# Variants of a minibinder against L-threonylcarbamoyladenylate synthase

The target was L-threonylcarbamoyladenylate synthase from Actinomycetes.

Target sequence: MAATIYDCSDPASLLDGVRAARTAIAAGQCIVMPTDTVYGIAADAFSHSAVAGLLAAKGRDRGFPPPVLVADRHMATALAESVPAAIEPLLDAHWPGPLTVILRAQPSLTWDLGDTGGTVAIRVPDHPIAIGLLRETGPLAVSSANLHGMPAPTEAAAAAEMLGDRVAAVLDAGAVGGSAAPGEQNGSTILDCSTEGVVRIVRQGVLPRETVAVALGELLAPE

Starting binder sequence: DEREDKIRIIETIVAHFKKYYAPEDPKLRNLLISMARFALEHKYFDLANEILDFLEEGERLSGKKYPAIAELRAIYLREAPNN

Predicted structure:
């Protein structure tokens, strides 16, 4: 049965959709949600089976652990063992936004996001509806809402066409992100901040390298 | 319970707008207008006023007026209890 699509431009439908999404997440199911970059498929970050279901829905293996989206910096800090002081200005400027940082995970967390090597990729997205949902659900494991090899969707209808029979709800906030070029690197920029003294760009997304370089200076590894 | 859940979700969304978006930013203006209308229809007058204040600041900064905002402000003034 295809998932219900909730039109988030209508407040009553938005509220019904957030409640349905919260219920689905609590049941270990996946949902489709908007972000400031692309539509994402989301699962409870703390449910092993829900994350496994997310990976299966995308045709991905454990070598592609999803990032974890959180509603604010406080939650991000709670998921990480520590946040290097040197990256705080970057987080101040670009969270919420299209920035994902890989940090060493808080060692007491009992989750399984895949083959992470003791790290977690964390982002505070810049989408009000995503924030409203994340406040209700807590941290979500979120990957782009496309089938393997397909472009990451910027419209809810494209996400629903690809994954609608694998999710319990779709939150349709209209078009998201900017221009999605074919061959897409239109998601967040991902920085590996898990090693003392060096930051590396491991995925170039919409936040330009030049912007990161200004904030980090010598800390940013060469290409 | 259910009513408080609905208010909390909208308040979270509105707080995010106010914290990270300029009041005159056209992105999602229509959502805020729809939320103000929803708030008035359900008699959440403090929330409606908060949203309308933000939208009206946007009008002041941009110099552009939107009839829907004026319409909703008029409804608020007519229907809100003793201000």
């Amino acid at each position: 049965m295809a998932a219900t699509i909730y039109d988030c431009s209508d407040p009553a439908s938005l509220l019904d959709g957030v409640r349905a999404a919260r219920t689905a997440i609590a049941a270990g199911q996946c949902i489709v949600m908007p972000t400031d970059t692309v539509y994402g498929i989301a699962a409870d970050a703390f449910s092993h089976s829900a994350v496994a279901g997310l990976l299966a829905a995308k045709g991905r293996d454990r070598g592609f652990p999803p990032p974890v989206l959180v509603a604010d910096r406080h939650m991000a800090t709670a998921l990480a063992e520590s946040v290097p002081a040197a990256i705080e200005p970057l987080l101040d400027a670009h969270w919420p936004g299209p920035l994902t940082v890989i940090l060493r995970a808080q060692p007491s967390l009992t989750w399984d996001l895949g083959d992470t090597g003791g790290t977690v990729a964390i982002r505070v997205p810049d989408h009000p509806i995503a924030i409203g949902l994340l406040r209700e659900t807590g941290p979500l494991a979120v990957s782009s809402a496309n089938l393997h090899g397909m472009p990451a969707p910027t419209e809810a209808a494209a996400a629903a066409e690809m994954l609608g029979d694998r999710v319990a709800a779709v939150l349709d906030a209209g078009a998201v992100g900017g221009s999605a070029a074919p061959g897409e690197q239109n998601g967040s920029t991902i920085l590996d901040c898990s090693t003392e003294g060096v930051v590396r760009i491991v995925r170039q997304g919409v936040l330009p390298r030049e912007t990161v370089a200004v904030a980090l200076g010598e800390l940013l590894a060469p290409e | 319970d259910e009513r408080e859940d609905k208010i909390r979700i909208i308040e979270t969304i509105v707080a995010h707008f106010k914290k990270y978006y300029a009041p005159e930013d056209p992105k999602l203006r229509n959502l805020l207008i729809s939320m103000a209308r929803f708030a008035l229809e359900h008699k959440y007058f403090d929330l409606a006023n908060e949203i309308l204040d933000f939208l009206e600041e946007g009008e002041r900064l941009s110099g552009k007026k939107y009839p829907a905002i004026a319409e909703l402000r008029a409804i608020y003034l007519r229907e809100a209890p003793n201000n």

All structures and binding outcomes came from computational prediction, not measurement.

## L28Y

With L28Y, the binder's predicted hold on the target tightened greatly. Both the leucine and the tyrosine at this loop position lay against target P128. Aromatic rings stack well on proline, so the gain plausibly came from a better fit to the same partner. Binder T12 lost its contact with target G132, but L28Y entered the working design, the best so far and the basis for the next comparison.

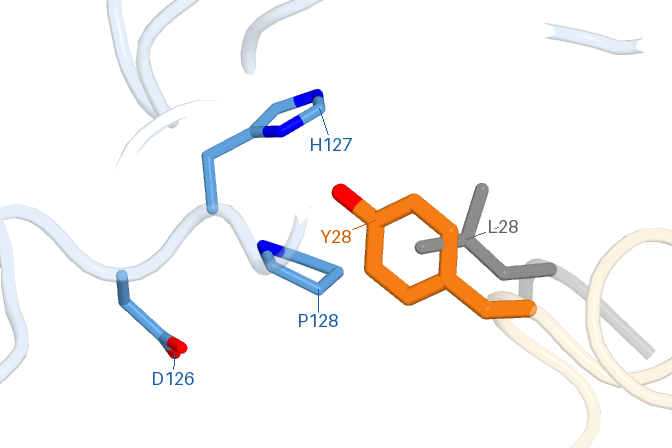
L28Y beside target D126, H127 and P128, with the old side chain in gray, the new one in orange and target residues in blue. Each close-up shows one of several predicted models, with close polar atoms joined by dashes; some don't hold up in repeat predictions, and the text doesn't count them.

## F17I

For the F17I variant, the computed affinity improved sharply. Isoleucine kept the contact that phenylalanine had made from helix 1 to target P128. Elsewhere, binder T12, I13 and M35 gained contacts with target G132, L14 and P11, respectively, suggesting that the smaller side chain let helices 1 and 2 settle closer to the target. F17I was carried forward.

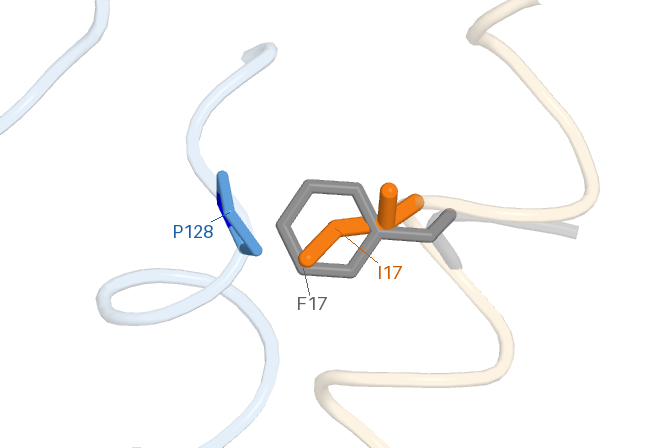
F17I beside target P128.

## I10Y, Y21E and S34G

Together, I10Y, Y21E and S34G were a large loss for predicted binding. In helix 1, Y10 kept the contact with target L15 and also reached P11, hydrogen bonding to its backbone. However, Y21E removed a loop residue's hydrogen bond and packing with target D126, and S34G left helix 2 only grazing target P11 at that position. Glutamate is a poor partner for aspartate, and glycine can destabilize a helix, but no single mutation could be blamed. None was kept.

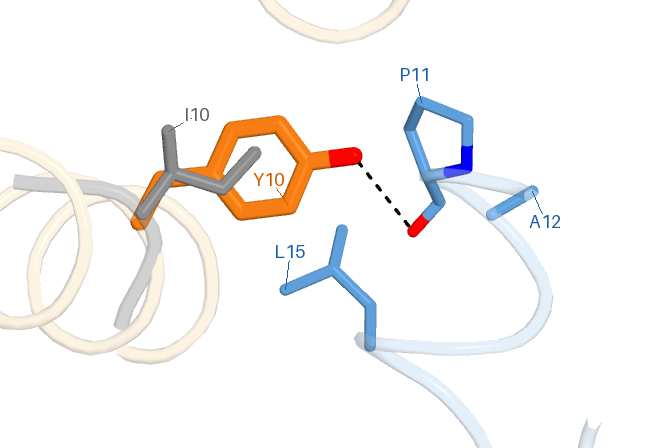
I10Y beside target P11, A12 and L15.

## S34A

As for S34A, the candidate was predicted to bind about as well as the working design. Alanine rested against target P11 as serine had, which suggested that the hydroxyl contributed little at this helix 2 position. S34 stayed in place.

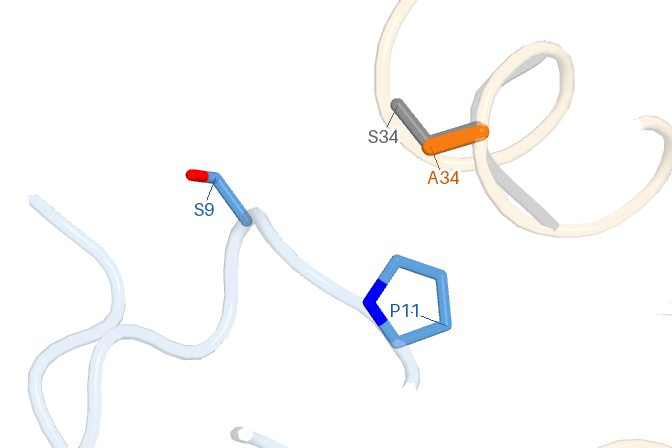
S34A beside target S9 and P11.

## N82L

With N82L, the modelled hold on the target was unchanged. This loop position near the binder's C terminus made no lasting target contact as either residue, so the added hydrophobic surface had no evident partner. The mutation was not adopted.

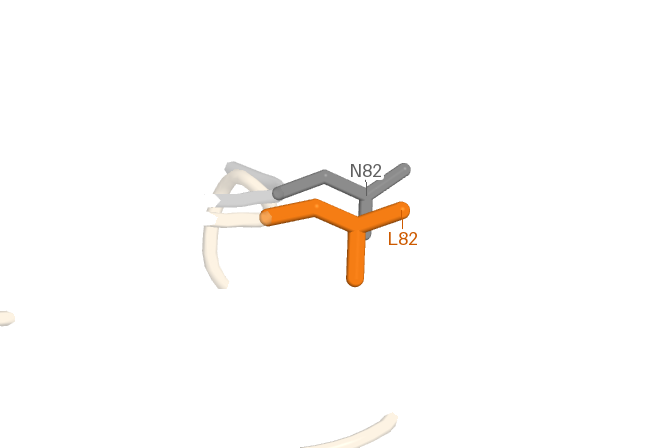
N82L, with no target residue close enough to be drawn.

## Y28Q

For the Y28Q variant, the predicted affinity declined. Glutamine only brushed target P128, where tyrosine had been well seated, and binder M35 lost contact with target P11. A flexible, polar side chain was apparently a poor substitute for a flat ring against proline. The working design kept Y28.

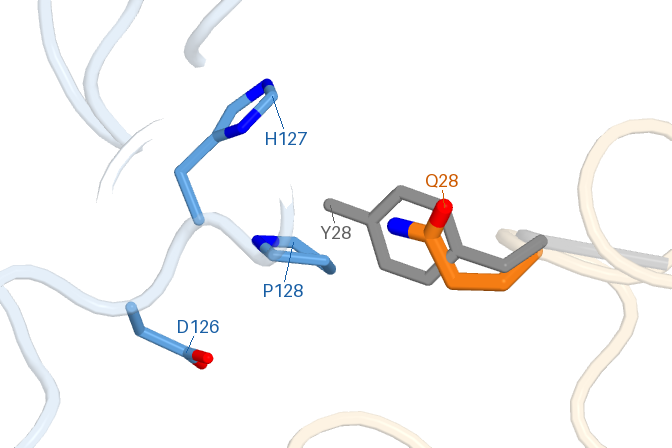
Y28Q beside target D126, H127 and P128.

## L31F

L31F was binding-neutral in the prediction. Leucine in helix 2 had skimmed target C8 and S9, whereas phenylalanine lay against target L14. The contacts did not explain why this hydrophobic pairing brought no benefit, and L31 was retained.

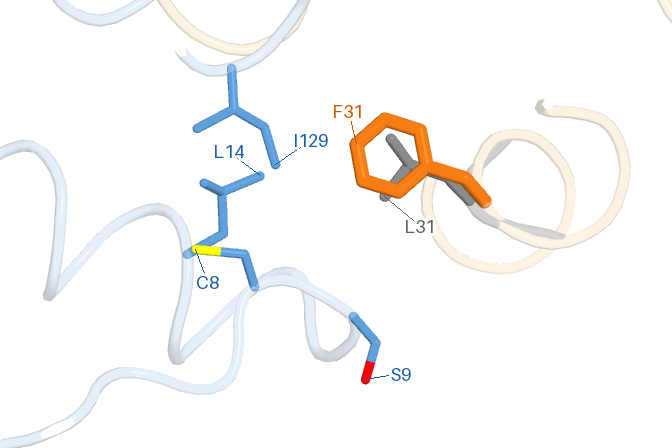
L31F among target C8, S9, L14 and I129.

## D1S, D5E and K6N

With D1S, D5E and K6N, the binder ended up binding better in the model. Position 1 had no stable target contact before or after. In helix 1, D5 had only grazed target R22, while the longer E5 lay along target R19 and formed salt bridges with both arginines, although it also approached the like-charged target E136. N6 preserved lysine's contact with target L15 and added a hydrogen bond to R19.

Closer engagement of the arginines was a plausible cause, but the gain could not be assigned to one mutation. All three joined the working design.

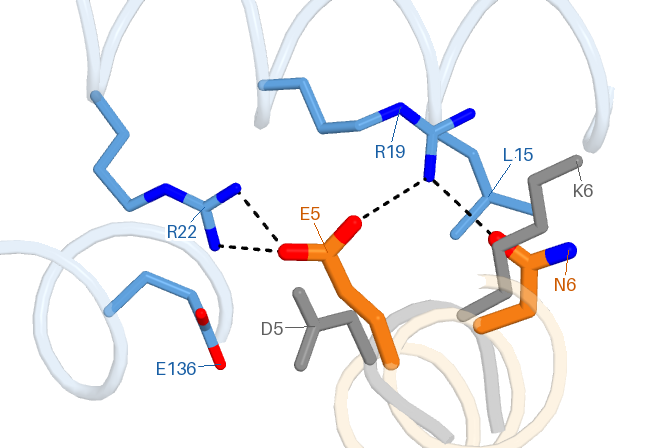
D5E and K6N beside target L15, R19, R22 and E136.

## E11Q, A15D and H42N

With E11Q, A15D and H42N, the predicted hold stayed about the same. Positions 11 and 15 in helix 1 and position 42 in helix 2 made no persistent target contact in either form, which probably explained their tolerance. A new contact between binder I13 and target I129 brought no apparent advantage, and the set was left out.

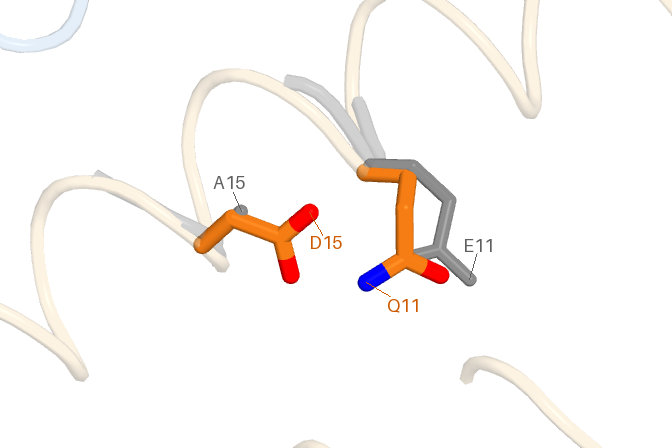
E11Q and A15D, with no target residue near enough to be shown.

## L31F on the updated working design

For L31F in this background, the computed affinity held steady. Phenylalanine replaced leucine's glancing contacts at target C8 and S9 with packing against L14 and I129, and binder M35 also reached target L14. A longer list of contacts thus did not guarantee a better candidate. L31 remained.

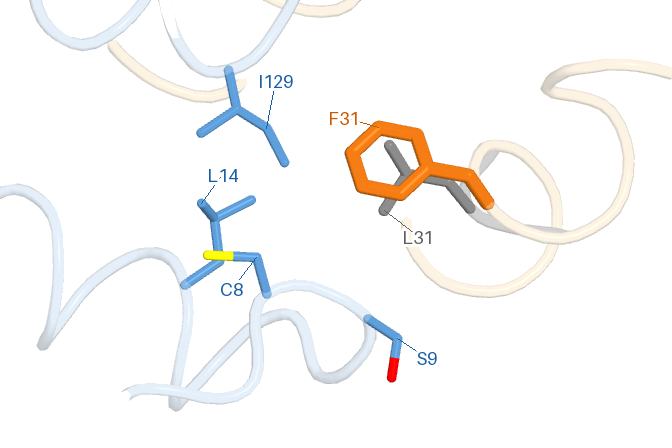
L31F with target C8, S9, L14 and I129.

## S34A on the updated working design

S34A was again predicted to be binding-neutral. Both residues sat against target P11, supporting the view that either small side chain suited this position. The working design was unchanged.

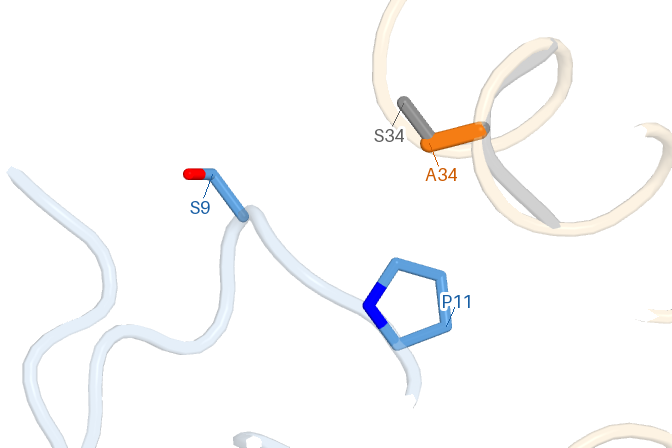
S34A with target S9 and P11.

## E5M

As for E5M, the binder was expected to bind about as well as before. Methionine gave up the salt bridges to target R19 and R22 but lay against both side chains, and it removed the negative charge near target E136. These effects may have offset each other. The salt bridges at this position therefore appeared replaceable, although E5 was retained.

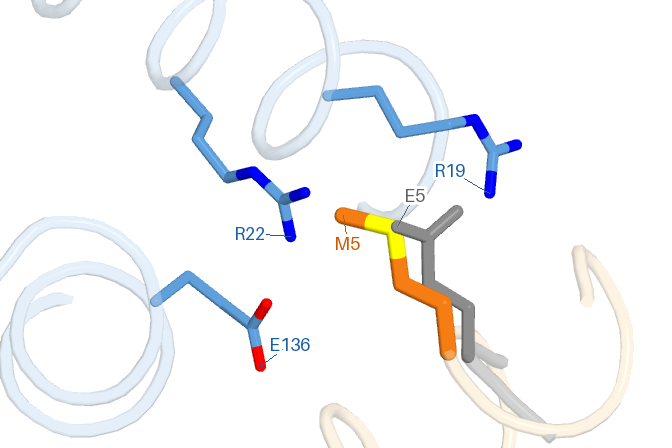
E5M beside target R19, R22 and E136.

## E2D, E5D and Y21T

With E2D, E5D and Y21T, the computed hold was essentially unchanged. D2 lost glutamate's faint contact with target R19. D5 no longer lay along R19 but kept both salt bridges and stayed near target E136. T21 lost the hydrogen bond and packing with target D126, while binder I13 gained a contact with target I129.

The Y21 contacts thus seemed dispensable here, which cautioned against attributing the decline of the Y21E-containing candidate to their loss alone. The set was not carried forward.

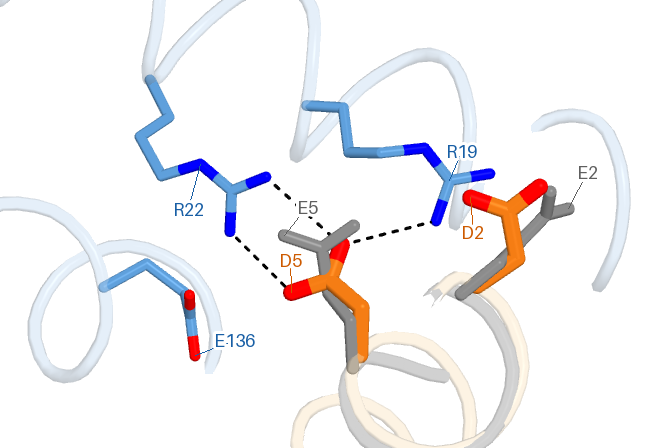
E5D and E2D with target R19, R22 and E136.

## E2Y

For the E2Y variant, the predicted affinity held steady. Tyrosine near the start of helix 1 leaned against target R19, which glutamate had scarcely reached. Aromatic rings can pair favorably with arginine, but this contact may have been too peripheral to matter. E2 was kept.

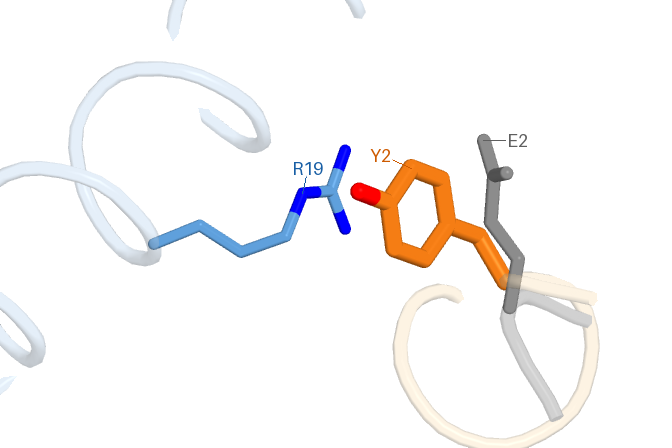
E2Y beside target R19.

## F38Y

F38Y was neutral for modelled binding. Either ring at this helix 2 position covered target P11, A12 and L15, and the added hydroxyl gained no hydrogen bond to the target. The shared ring presumably supplied the useful contact, and F38 remained.

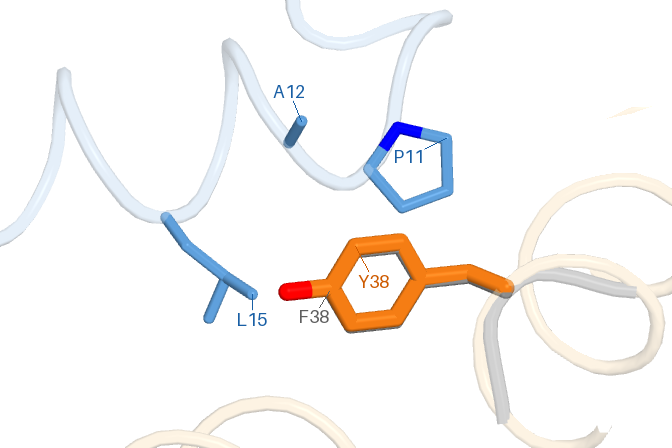
F38Y beside target P11, A12 and L15.

## E5D, N6L and H16F

With E5D, N6L and H16F, the binder ended up binding worse in the prediction. D5 lost stable contact with the target, and L6 touched target L15 and R19 but could not keep asparagine's hydrogen bond. F16 still lay among target P96, P128 and I131, but met D126 without histidine's hydrogen bond. Binder T12, I13 and M35 also lost their contacts with target G132, L14 and P11, although binder E2 gained a salt bridge to R19.

Placing nonpolar groups against charged target residues may have contributed, but the mutations were not tested singly. All three were discarded.

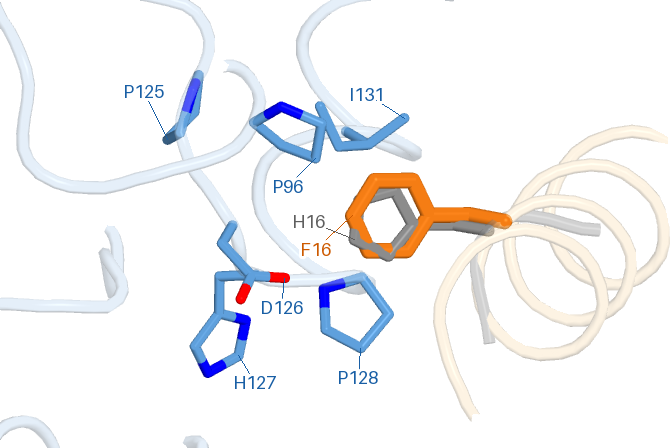
H16F among target P96, P125, D126, H127, P128 and I131.

## I9V

With I9V, the predicted hold was about the same. The shorter valine in helix 1 still reached target L15, V18 and E136, so either branched hydrophobic residue seemed adequate. Binder I13 gained a contact with target I129, and binder E5 lost its salt bridge to target R19. The working design kept I9.

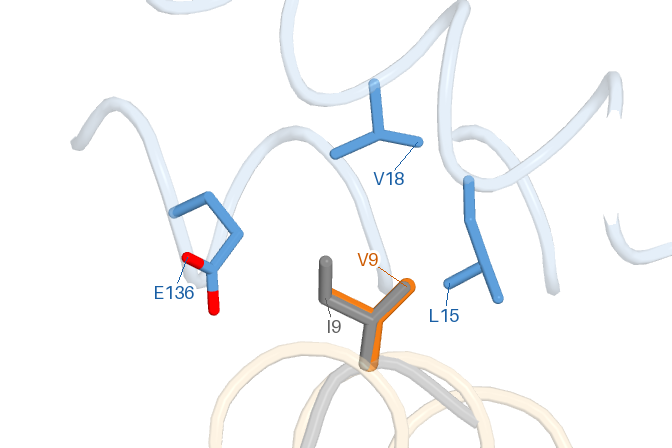
I9V beside target L15, V18 and E136.

## I10Y, I13M and Y28A

For the variant combining I10Y, I13M and Y28A, the computed affinity declined. Both helix 1 residues broadened their contacts: Y10 added target P11 and L14 to L15, with a hydrogen bond to the P11 backbone, and M13 added target I129 and G132 to L14 and P128. A28, however, lost contact with the target. Binder Y21 shifted to touch target P128 and hydrogen bond to the D126 backbone, and binder M35 parted from target P11.

Loss of the Y28 ring was a likely contributor, in line with Y28Q. Yet I10Y appeared only in candidates that declined, so a cost from its bulk could not be excluded. The set was not adopted.

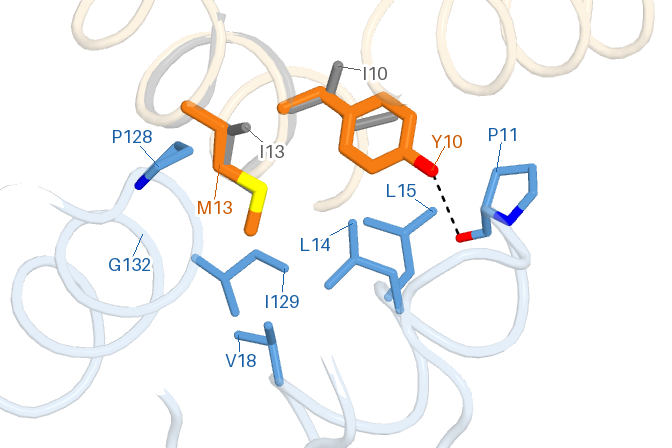
I13M and I10Y among target P11, L14, L15, V18, P128, I129 and G132.

## Final design

The best design carried D1S, D5E, K6N, F17I and L28Y. It was predicted to bind far better than the starting binder, and its interface was modelled with confidence.

Final binder sequence: SEREENIRIIETIVAHIKKYYAPEDPKYRNLLISMARFALEHKYFDLANEILDFLEEGERLSGKKYPAIAELRAIYLREAPNN

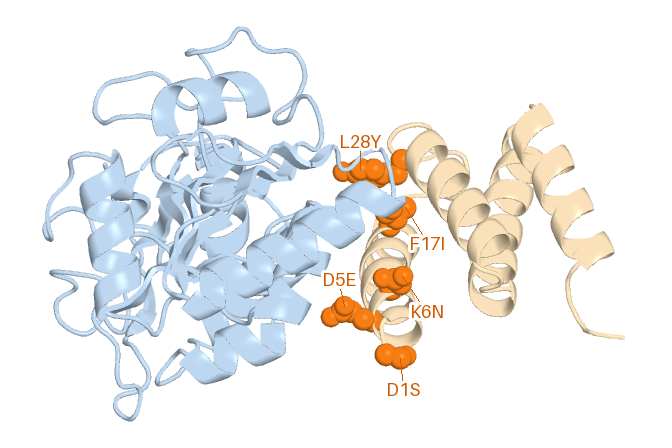
The whole final complex, with the target in pale blue, the binder in pale orange and side chains that differ from the start as orange spheres.

## What the predictions favored

The clearest preferences centered on target P128. The predictions favored tyrosine over leucine or glutamine at binder position 28, but isoleucine over phenylalanine at position 17, so the value of a ring near this proline depended on its position. Nearby, binder H16 combined packing with a hydrogen bond to target D126, binder Y20 covered target P96, and binder T12 met target I131, G132 and R135.

Hydrophobic binder residues I9, I10, I13, M35 and F38 covered the target helix from P11 to V18. Valine was tolerated at position 9, phenylalanine at 31, alanine at 34 and tyrosine at 38, all without gain. Near target R19 and R22, the favored combination included glutamate at position 5, where methionine served about equally, and asparagine at position 6.

The predictions argued most directly against giving up Y28 or restoring F17. Evidence from combined mutations also counselled caution with tyrosine at position 10, glutamate at 21, glycine at 34, and nonpolar replacements for the hydrogen-bonding residues at 6 and 16. Candidates mutated only away from the interface left predicted binding about where it was.